# Side-chain swaps in a nanobody against a phage head-tail adapter protein

The target is a phage head-tail adapter protein from Bacillales.

Target sequence: MNEEFPHHVEFQIVGKVPDGGGGYKEDWVTVLDFNGFLDTPNSQELFQAQQLNYTLDRNLFYPYRTDVKEQMRCLFRYDSTVETYELVSKPQDQGGQRETMKLMLKLVPNG

Starting nanobody, numbered sequentially along the chain: DVQLQASGGGSVQAGGSLRLSCVASQNVEDFVMLGWYRQVPGSQRERVALIVEDLKLYAGSVEGRFTISRDNAKNSIYLQMNNLKPEDSAVYYCRAEGLGAYWGQGTQVTVSS

The predicted pose of the binder on its target:
Amino acid sequence: MNEEFPHHVEFQIVGKVPDGGGGYKEDWVTVLDFNGFLDTPNSQELFQAQQLNYTLDRNLFYPYRTDVKEQMRCLFRYDSTVETYELVSKPQDQGGQRETMKLMLKLVPNG
Amino acid sequence: DVQLQASGGGSVQAGGSLRLSCVASQNVEDFVMLGWYRQVPGSQRERVALIVEDLKLYAGSVEGRFTISRDNAKNSIYLQMNNLKPEDSAVYYCRAEGLGAYWGQGTQVTVSS
């Protein structure tokens, strides 16, 4: 039941992309895409985040993998909307079982 | 107008090693992302290894066994494949991405048990 992953997400890093005129610009480059489950933090998590003065907007759960790195950002696209998230902390292996990862996310305003 | 030529595939016994090469017709440092993908018949291509800037990413099934590298002087990227398993058998494609995405024609890797 909790293993269904209906939400498609992308992960990006900053890279130097050719600008078409012989120079480079920094831009976000998609390096991973897969399905996960974007969920709302529970009341205890939200209370703890407020007490510690950090923002927690979403939890992402996804099948075990080790290639999501903390310098990445996460995009969620639905309909004509793009939500952009930064990682609050390193991805965690839930219970150490190598089955499901948990990743805490903060929404980036305006994209 | 960008051409990628993959080579180095072949048949090998399980536990063996192969090194794939991919030569680009333009400087590989002009691409933001370079990688290797593989495909078995009836499946979608899957990412095996990727270089973006100084970051290397690997599929979990190959981490610790495969190493991606780049040689800018030879306009080449490589995939060193160690401890090969029968499930690594596939057509391997190199890919480069900059202003557009470009694919090599693929090289067959066959691992027998």
């Amino acid at each position: 039941m909790n293993e269904e992953f209906p939400h498609h997400v992308e992960f990006q890093i900053v890279g130097k992309v050719p600008d078409g005129g012989g120079g480079y610009k920094e831009d976000w480059v998609t390096v991973l895409d897969f399905n996960g489950f974007l969920d709302t933090p529970n009341s205890q998590e939200l209370f703890q985040a407020q007490q510690l003065n950090y923002t927690l907007d979403r939890n992402l759960f996804y099948p075990y993998r080790t290639d999501v790195k903390e310098q990445m950002r996460c995009l969620f696209r639905y309909d004509s909307t793009v939500e952009t998230y930064e990682l609050v902390s390193k991805p965690q292996d839930q219970g150490g079982q190598r089955e499901t990862m948990k990743l805490m996310l903060k929404l980036v305003p305006n994209g | 107008d960008v051409q990628l030529q993959a080579s180095g595939g072949g048949s090998v016994q399980a536990g063996g090693s192969l090194r794939l090469s991919c030569v680009a017709s333009q400087n590989v440092e002009d691409f933001v992302m370079l990688g290797w993908y593989r495909q078995v018949p009836g499946s979608q291509r899957e990412r095996v290894a990727l270089i973006v800037e100084d970051l290397k990413l690997y599929a979990g099934s190959v981490e610790g066994r495969f190493t991606i590298s780049r040689d800018n002087a030879k306009n080449s990227i490589y995939l060193q494949m160690n401890n090969l398993k029968p499930e690594d058998s596939a057509v391997y494609y190199c890919r480069a991405e900059g202003l557009g995405a470009y694919w090599g024609q693929g090289t067959q890797v066959t691992v027998s048990s």

All structures and outcomes here are computed rather than measured, so read every effect on binding as a prediction.

## Leu55 to Met

Problem: Is the Leu55 to Met mutant a poorer binder than the starting design, our reference?

Solution: Yes, it is predicted to be poorer. In CDR2, Leu55 rests against target Ile13, whereas the mutant cannot be placed reliably. Branched leucine may fit this hydrophobic spot better than flexible methionine.

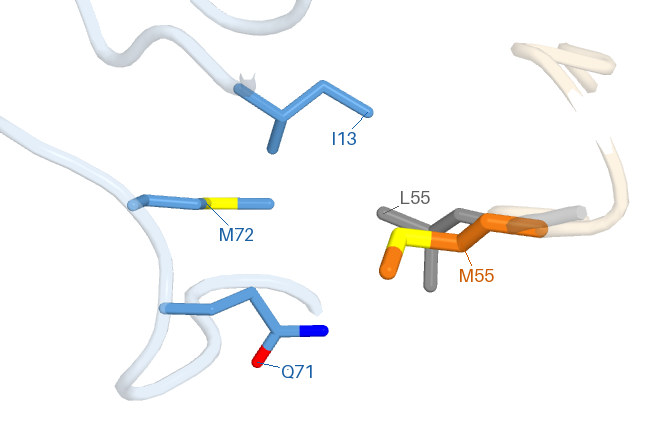
Leu55 to Met, with the old side chain gray, the new one orange, and target Ile13, Gln71 and Met72 blue. Throughout, dashed lines are the polar contacts of just the one model drawn; the text counts only contacts that most of the models share.

## Tyr58 to Ile

Problem: Does the Tyr58 to Ile mutant hold the target more tightly?

Solution: Seemingly not; its modelled grip loosens. Tyr58 in CDR2 only grazes target Asp67, yet the mutant has no dependable binding position. So slight a contact does not explain the loss.

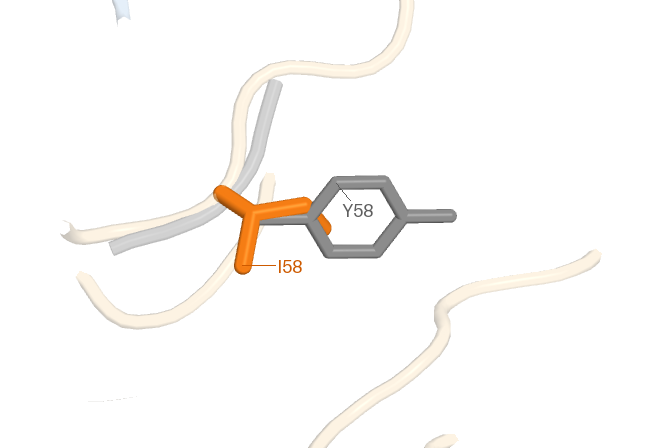
Tyr58 to Ile, with no target residue near enough to draw.

## Leu57 to Phe

Problem: What effect does Leu57 to Phe have on binding?

Solution: A favourable one: predicted binding improves, and this mutant becomes the reference. Leu57 in CDR2 touches target Val31, Lys69 and Met72. Phenylalanine trades Lys69 for Ile13 and Leu32, suggesting that its broad ring covers this hydrophobic patch more fully.

In the framework, Arg47 switches its salt bridge from target Asp67 to Asp33, meets target Thr30 and escapes the like charge of target Arg65. Binder Glu63 loses its hydrogen bond to target Thr66.

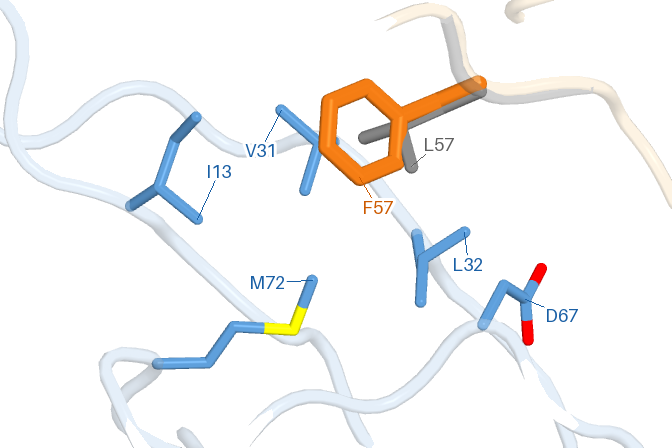
Leu57 to Phe, with the old binder laid onto the new pose, beside target Ile13, Val31, Leu32, Asp67 and Met72.

## Gly98 to Ile

Problem: How does Gly98 to Ile rate as a modification?

Solution: Very harmful to binding, the prediction suggests. Gly98 in CDR3 just brushes target Val17, and with isoleucine no convincing complex emerges. A branched side chain may crowd the loop or restrict its backbone.

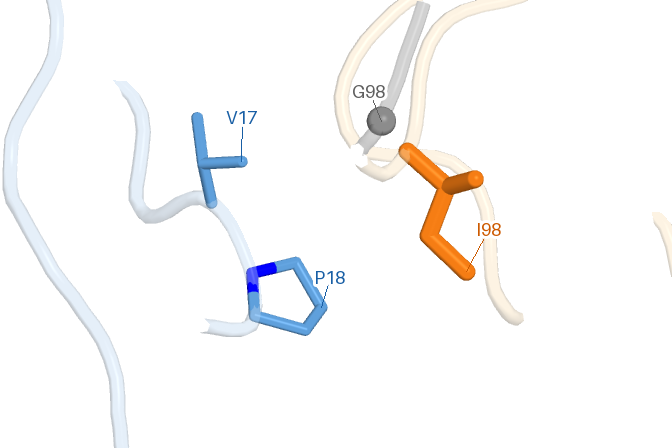
Gly98 to Ile, with the mutant laid onto the earlier pose, beside target Val17 and Pro18.

## Leu99 to Tyr

Problem: How would binding shift with Leu99 to Tyr?

Solution: It is expected to weaken. Leu99 in CDR3 lightly touches target Val17 and Pro18. Tyrosine settles against Pro18, but binder Val52 loses target Val31, so accommodating the ring may cost packing elsewhere.

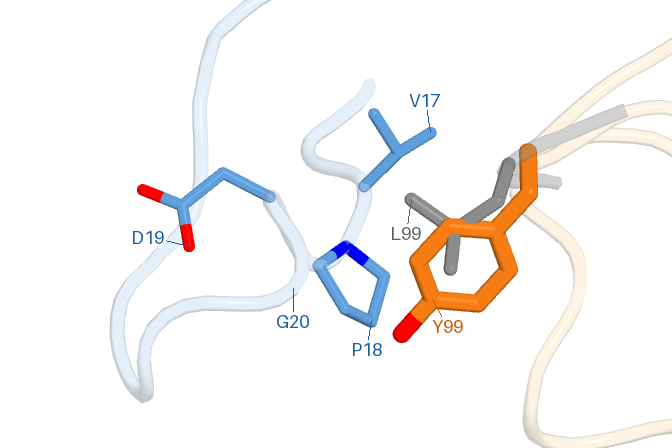
Leu99 to Tyr beside target Val17, Pro18, Asp19 and Gly20.

## Val32 to Thr

Problem: Is the Val32 to Thr mutant a poorer binder than the reference?

Solution: No, it is a better predicted binder and becomes the reference, retaining Phe57. Val32 in CDR1 lies against target Gly15 and Val17. Threonine, similar in shape but bearing a hydroxyl, contacts target Lys16 and Tyr24 and hydrogen-bonds to the Lys16 backbone.

Binder Leu99 also gains contacts with target Gly22 and Gly23 and a backbone hydrogen bond to Tyr24. These gains apparently outweigh two losses: binder Val52 leaves target Val31, and binder Glu53 gives up its bond to the target Lys16 backbone.

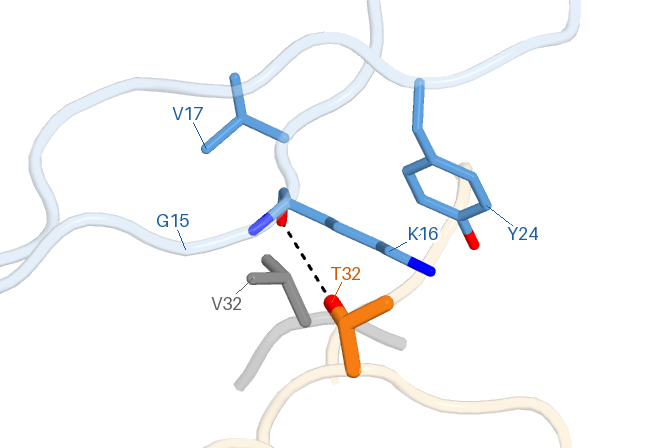
Val32 to Thr beside target Gly15, Lys16, Val17 and Tyr24.

## Gly98 to Met

Problem: Does Gly98 to Met tighten the hold on the target?

Solution: Seemingly not; the computed grip loosens greatly. Gly98 now skims target Pro18 and Tyr24, and methionine leaves the binder's placement uncertain. Methionine is unbranched, so branching alone is unlikely to be the trouble here.

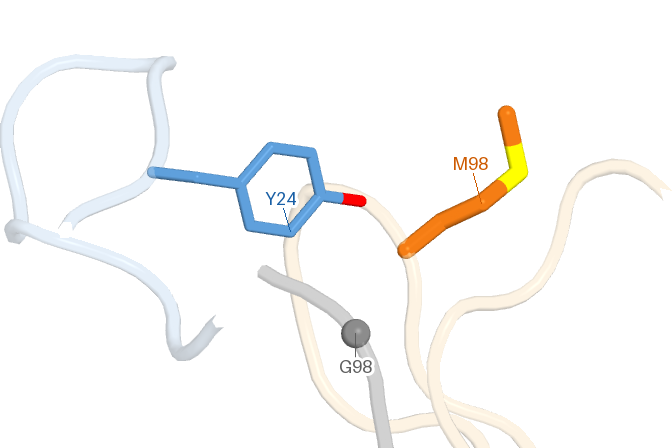
Gly98 to Met beside target Tyr24.

## Tyr58 to Leu

Problem: How would you characterise the effect of Tyr58 to Leu?

Solution: Unfavourable: modelled binding suffers. Both residues make only glancing contact with target Leu32, Arg65 and Asp67, which leaves the result unexplained. Since isoleucine also loses, tyrosine may help support the binder's own structure.

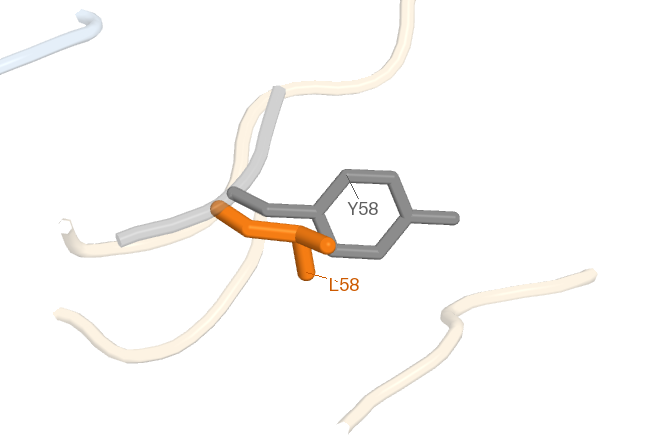
Tyr58 to Leu, with no target residue close enough to show.

## Gly98 to Arg

Problem: How does the Gly98 to Arg swap rate?

Solution: Most likely very harmful to predicted binding. Glycine's faint contacts with target Pro18 and Tyr24 give way to an unreliable complex. There may be no room for a long, charged side chain.

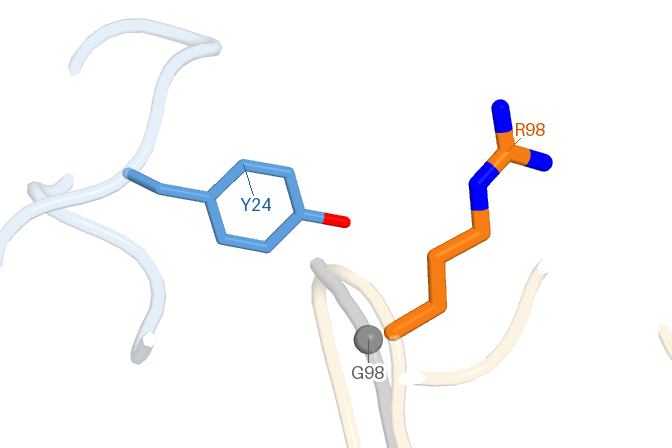
Gly98 to Arg beside target Tyr24.

## Phe57 to Tyr

Problem: How would binding shift if the binder took on Phe57 to Tyr?

Solution: It is predicted to weaken. Both rings contact target Ile13, Val31, Leu32 and Met72, so the contacts alone give no reason. Plausibly, the added hydroxyl is costly to bury among nonpolar side chains.

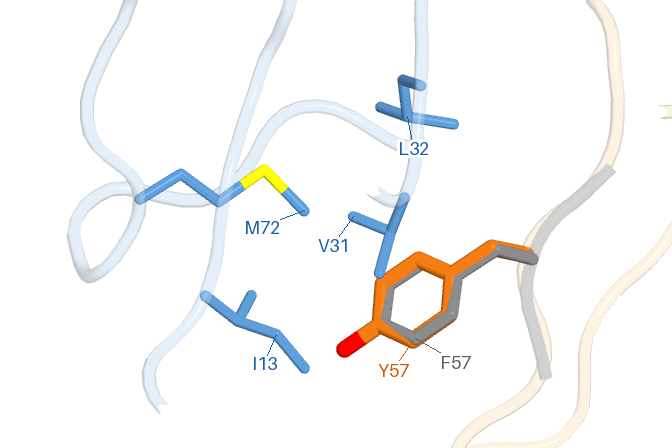
Phe57 to Tyr beside target Ile13, Val31, Leu32 and Met72.

## Phe57 to Thr

Problem: Is the Phe57 to Thr mutant a poorer binder than the reference?

Solution: Yes, far poorer by prediction. Phenylalanine spans target Ile13, Val31, Leu32 and Met72, while the mutant finds no trustworthy fit. Threonine is probably too small and polar to cover this patch.

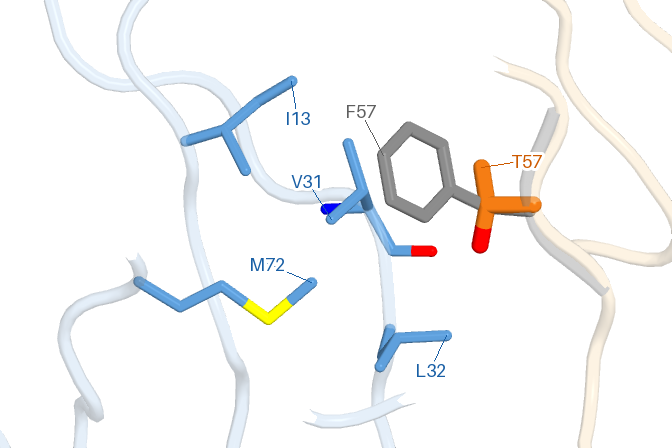
Phe57 to Thr, with the mutant laid onto the earlier pose, beside target Ile13, Val31, Leu32 and Met72.

## Leu50 to Asp

Problem: Does the Leu50 to Asp mutant hold on more tightly?

Solution: Seemingly not; its predicted grip is much looser. Leu50 in CDR2 leans on target Val31, but aspartate keeps no lasting contact, perhaps because a short, charged group suits that nonpolar neighbour poorly.

Binder Thr32 trades target Tyr24 for Val29, binder Met33 loses target Val29, and binder Arg47 loses its salt bridge. New contacts from binder Val52 and Glu53 to target Val31 and Gly15, respectively, do not appear to compensate.

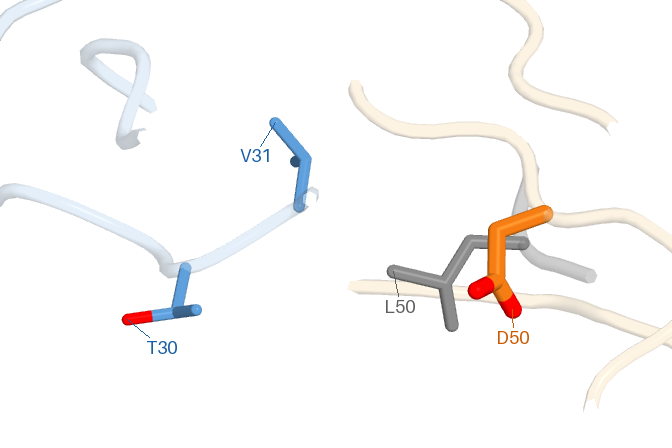
Leu50 to Asp beside target Thr30 and Val31.

## Gly98 to Thr

Problem: What is the effect of Gly98 to Thr?

Solution: Strongly unfavourable: computed binding suffers badly. Glycine sits at the fringe of target Pro18 and Tyr24, and even modest-sized threonine leaves the docking in doubt. The loop may need glycine's tiny size or its backbone freedom.

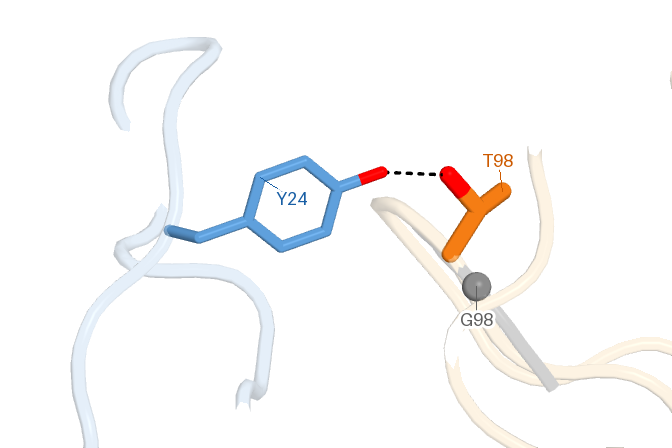
Gly98 to Thr beside target Tyr24.

## Leu99 to Arg

Problem: How would you rate Leu99 to Arg?

Solution: It is expected to harm binding severely. Leu99 lies along target Gly22, Gly23 and Tyr24, with a backbone hydrogen bond to Tyr24. Arginine loses all of this and merely grazes target Pro18. Like the tyrosine result, this suggests that a compact, nonpolar residue fits better.

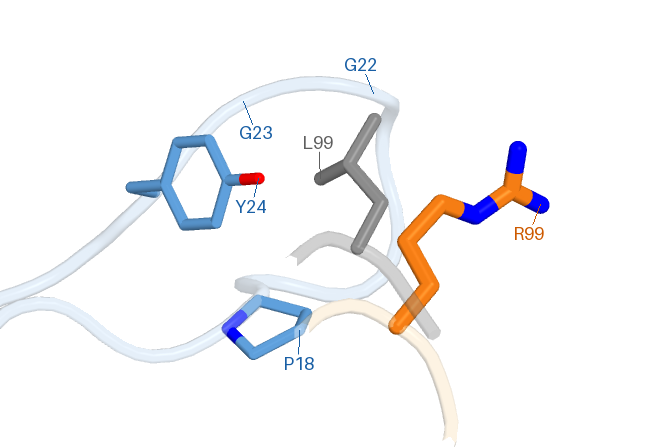
Leu99 to Arg beside target Pro18, Gly22, Gly23 and Tyr24.

## Thr32 to Asp

Problem: How would binding shift with Thr32 to Asp?

Solution: It is predicted to weaken sharply. Thr32 touches target Tyr24 and bonds to the Lys16 backbone, whereas aspartate yields no credible arrangement. Its carboxylate cannot donate a hydrogen bond and is probably costly to bury.

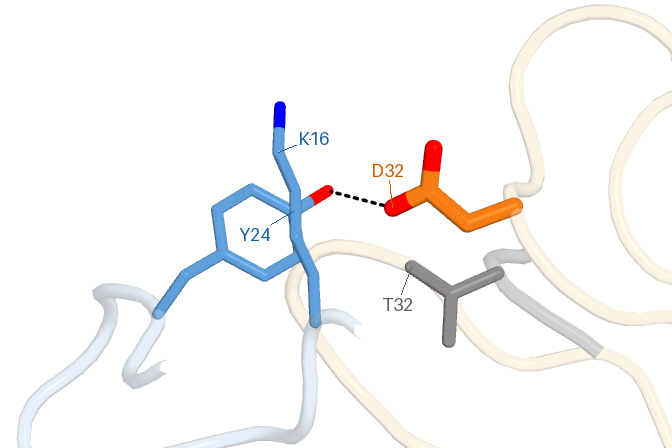
Thr32 to Asp beside target Lys16 and Tyr24.

## Thr32 to Ser

Problem: Is the Thr32 to Ser mutant a poorer binder than the reference?

Solution: Yes, much poorer as modelled. Serine keeps the contact and hydrogen bond with target Lys16 but loses Tyr24, although binder Asp30 gains a backbone hydrogen bond to that tyrosine. Taken with valine, this implies that threonine's methyl and hydroxyl both matter.

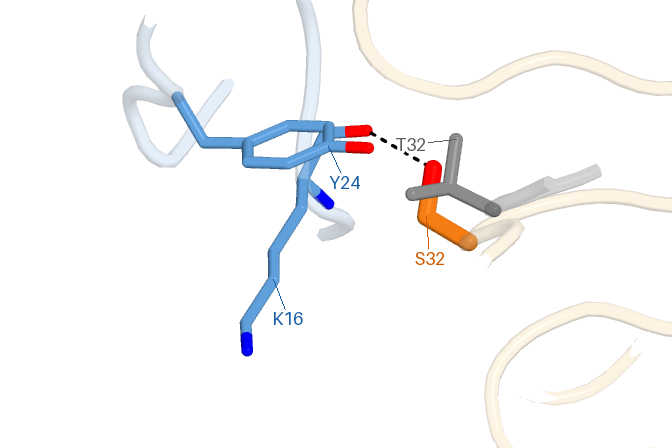
Thr32 to Ser beside target Lys16 and Tyr24.

## Leu50 to Trp

Problem: Does the Leu50 to Trp mutant hold the target more tightly?

Solution: Seemingly yes; its predicted grip is far tighter, and it becomes the reference. Where leucine rests against target Val31, tryptophan hydrogen-bonds to that residue's backbone, plausibly through its ring NH.

Binder Glu29 and Asp30 gain backbone hydrogen bonds to target Lys16 and Tyr24, respectively. As with Leu50 to Asp, binder Thr32 trades target Tyr24 for Val29, and binder Met33 and Arg47 lose their packing and salt bridge, respectively. The opposite outcomes point to the new hydrogen bonds as the likely benefit.

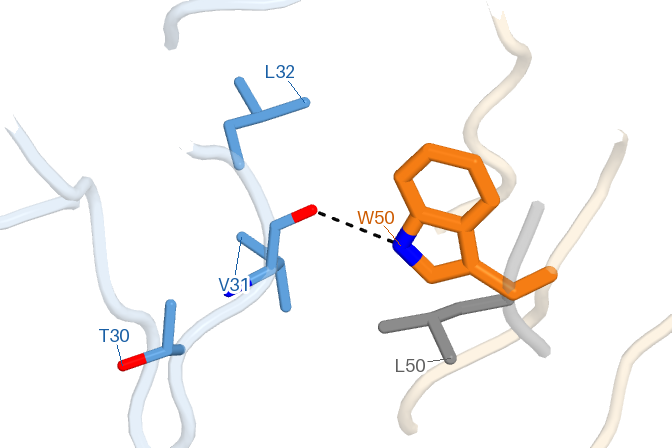
Leu50 to Trp beside target Thr30, Val31 and Leu32.

## Val32 to Thr, Leu50 to Trp and Leu57 to Phe together

The best design carries these three swaps. Its interface is modelled with confidence, and it is predicted to bind far better than the start.

Final sequence: DVQLQASGGGSVQAGGSLRLSCVASQNVEDFTMLGWYRQVPGSQRERVAWIVEDLKFYAGSVEGRFTISRDNAKNSIYLQMNNLKPEDSAVYYCRAEGLGAYWGQGTQVTVSS

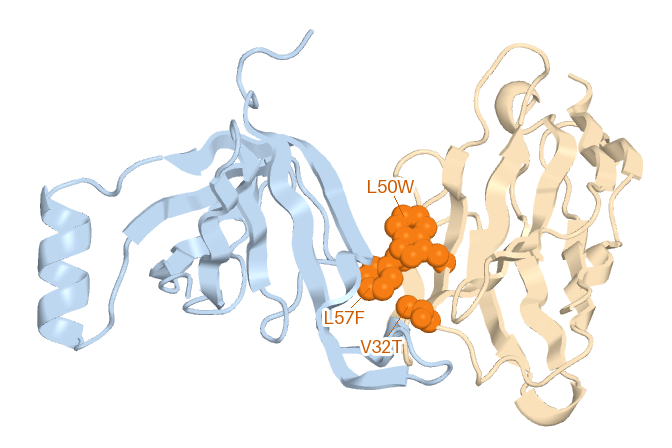
The whole final complex, with the target pale blue, the binder pale orange and the changed side chains as orange spheres.

## What this target wants from a binder

The predictions favour hydrophobic packing combined with hydrogen bonds to the target's strands. In CDR2, they prefer a nonpolar ring at position 57, against target Val31, Leu32 and Met72, and tryptophan at 50, reaching the target Val31 backbone. Leucine at 55 covers target Ile13. Binder Val52 adds packing and Glu53 again bonds to the target Lys16 backbone, though neither is varied here.

In CDR1, they favour threonine at 32, bonded to the target Lys16 backbone and touching Val29, alongside backbone hydrogen bonds from binder Glu29 and Asp30. In CDR3, they favour glycine at 98 and leucine at 99, which lies across target Pro18, Gly22, Gly23 and Tyr24.

The predictions argue against aspartate at binder positions 32 and 50, serine at 32, methionine at 55, hydroxyl-bearing residues at 57, and tyrosine or arginine at 99. They also discourage replacing binder Tyr58 or Gly98, however little these residues touch the target.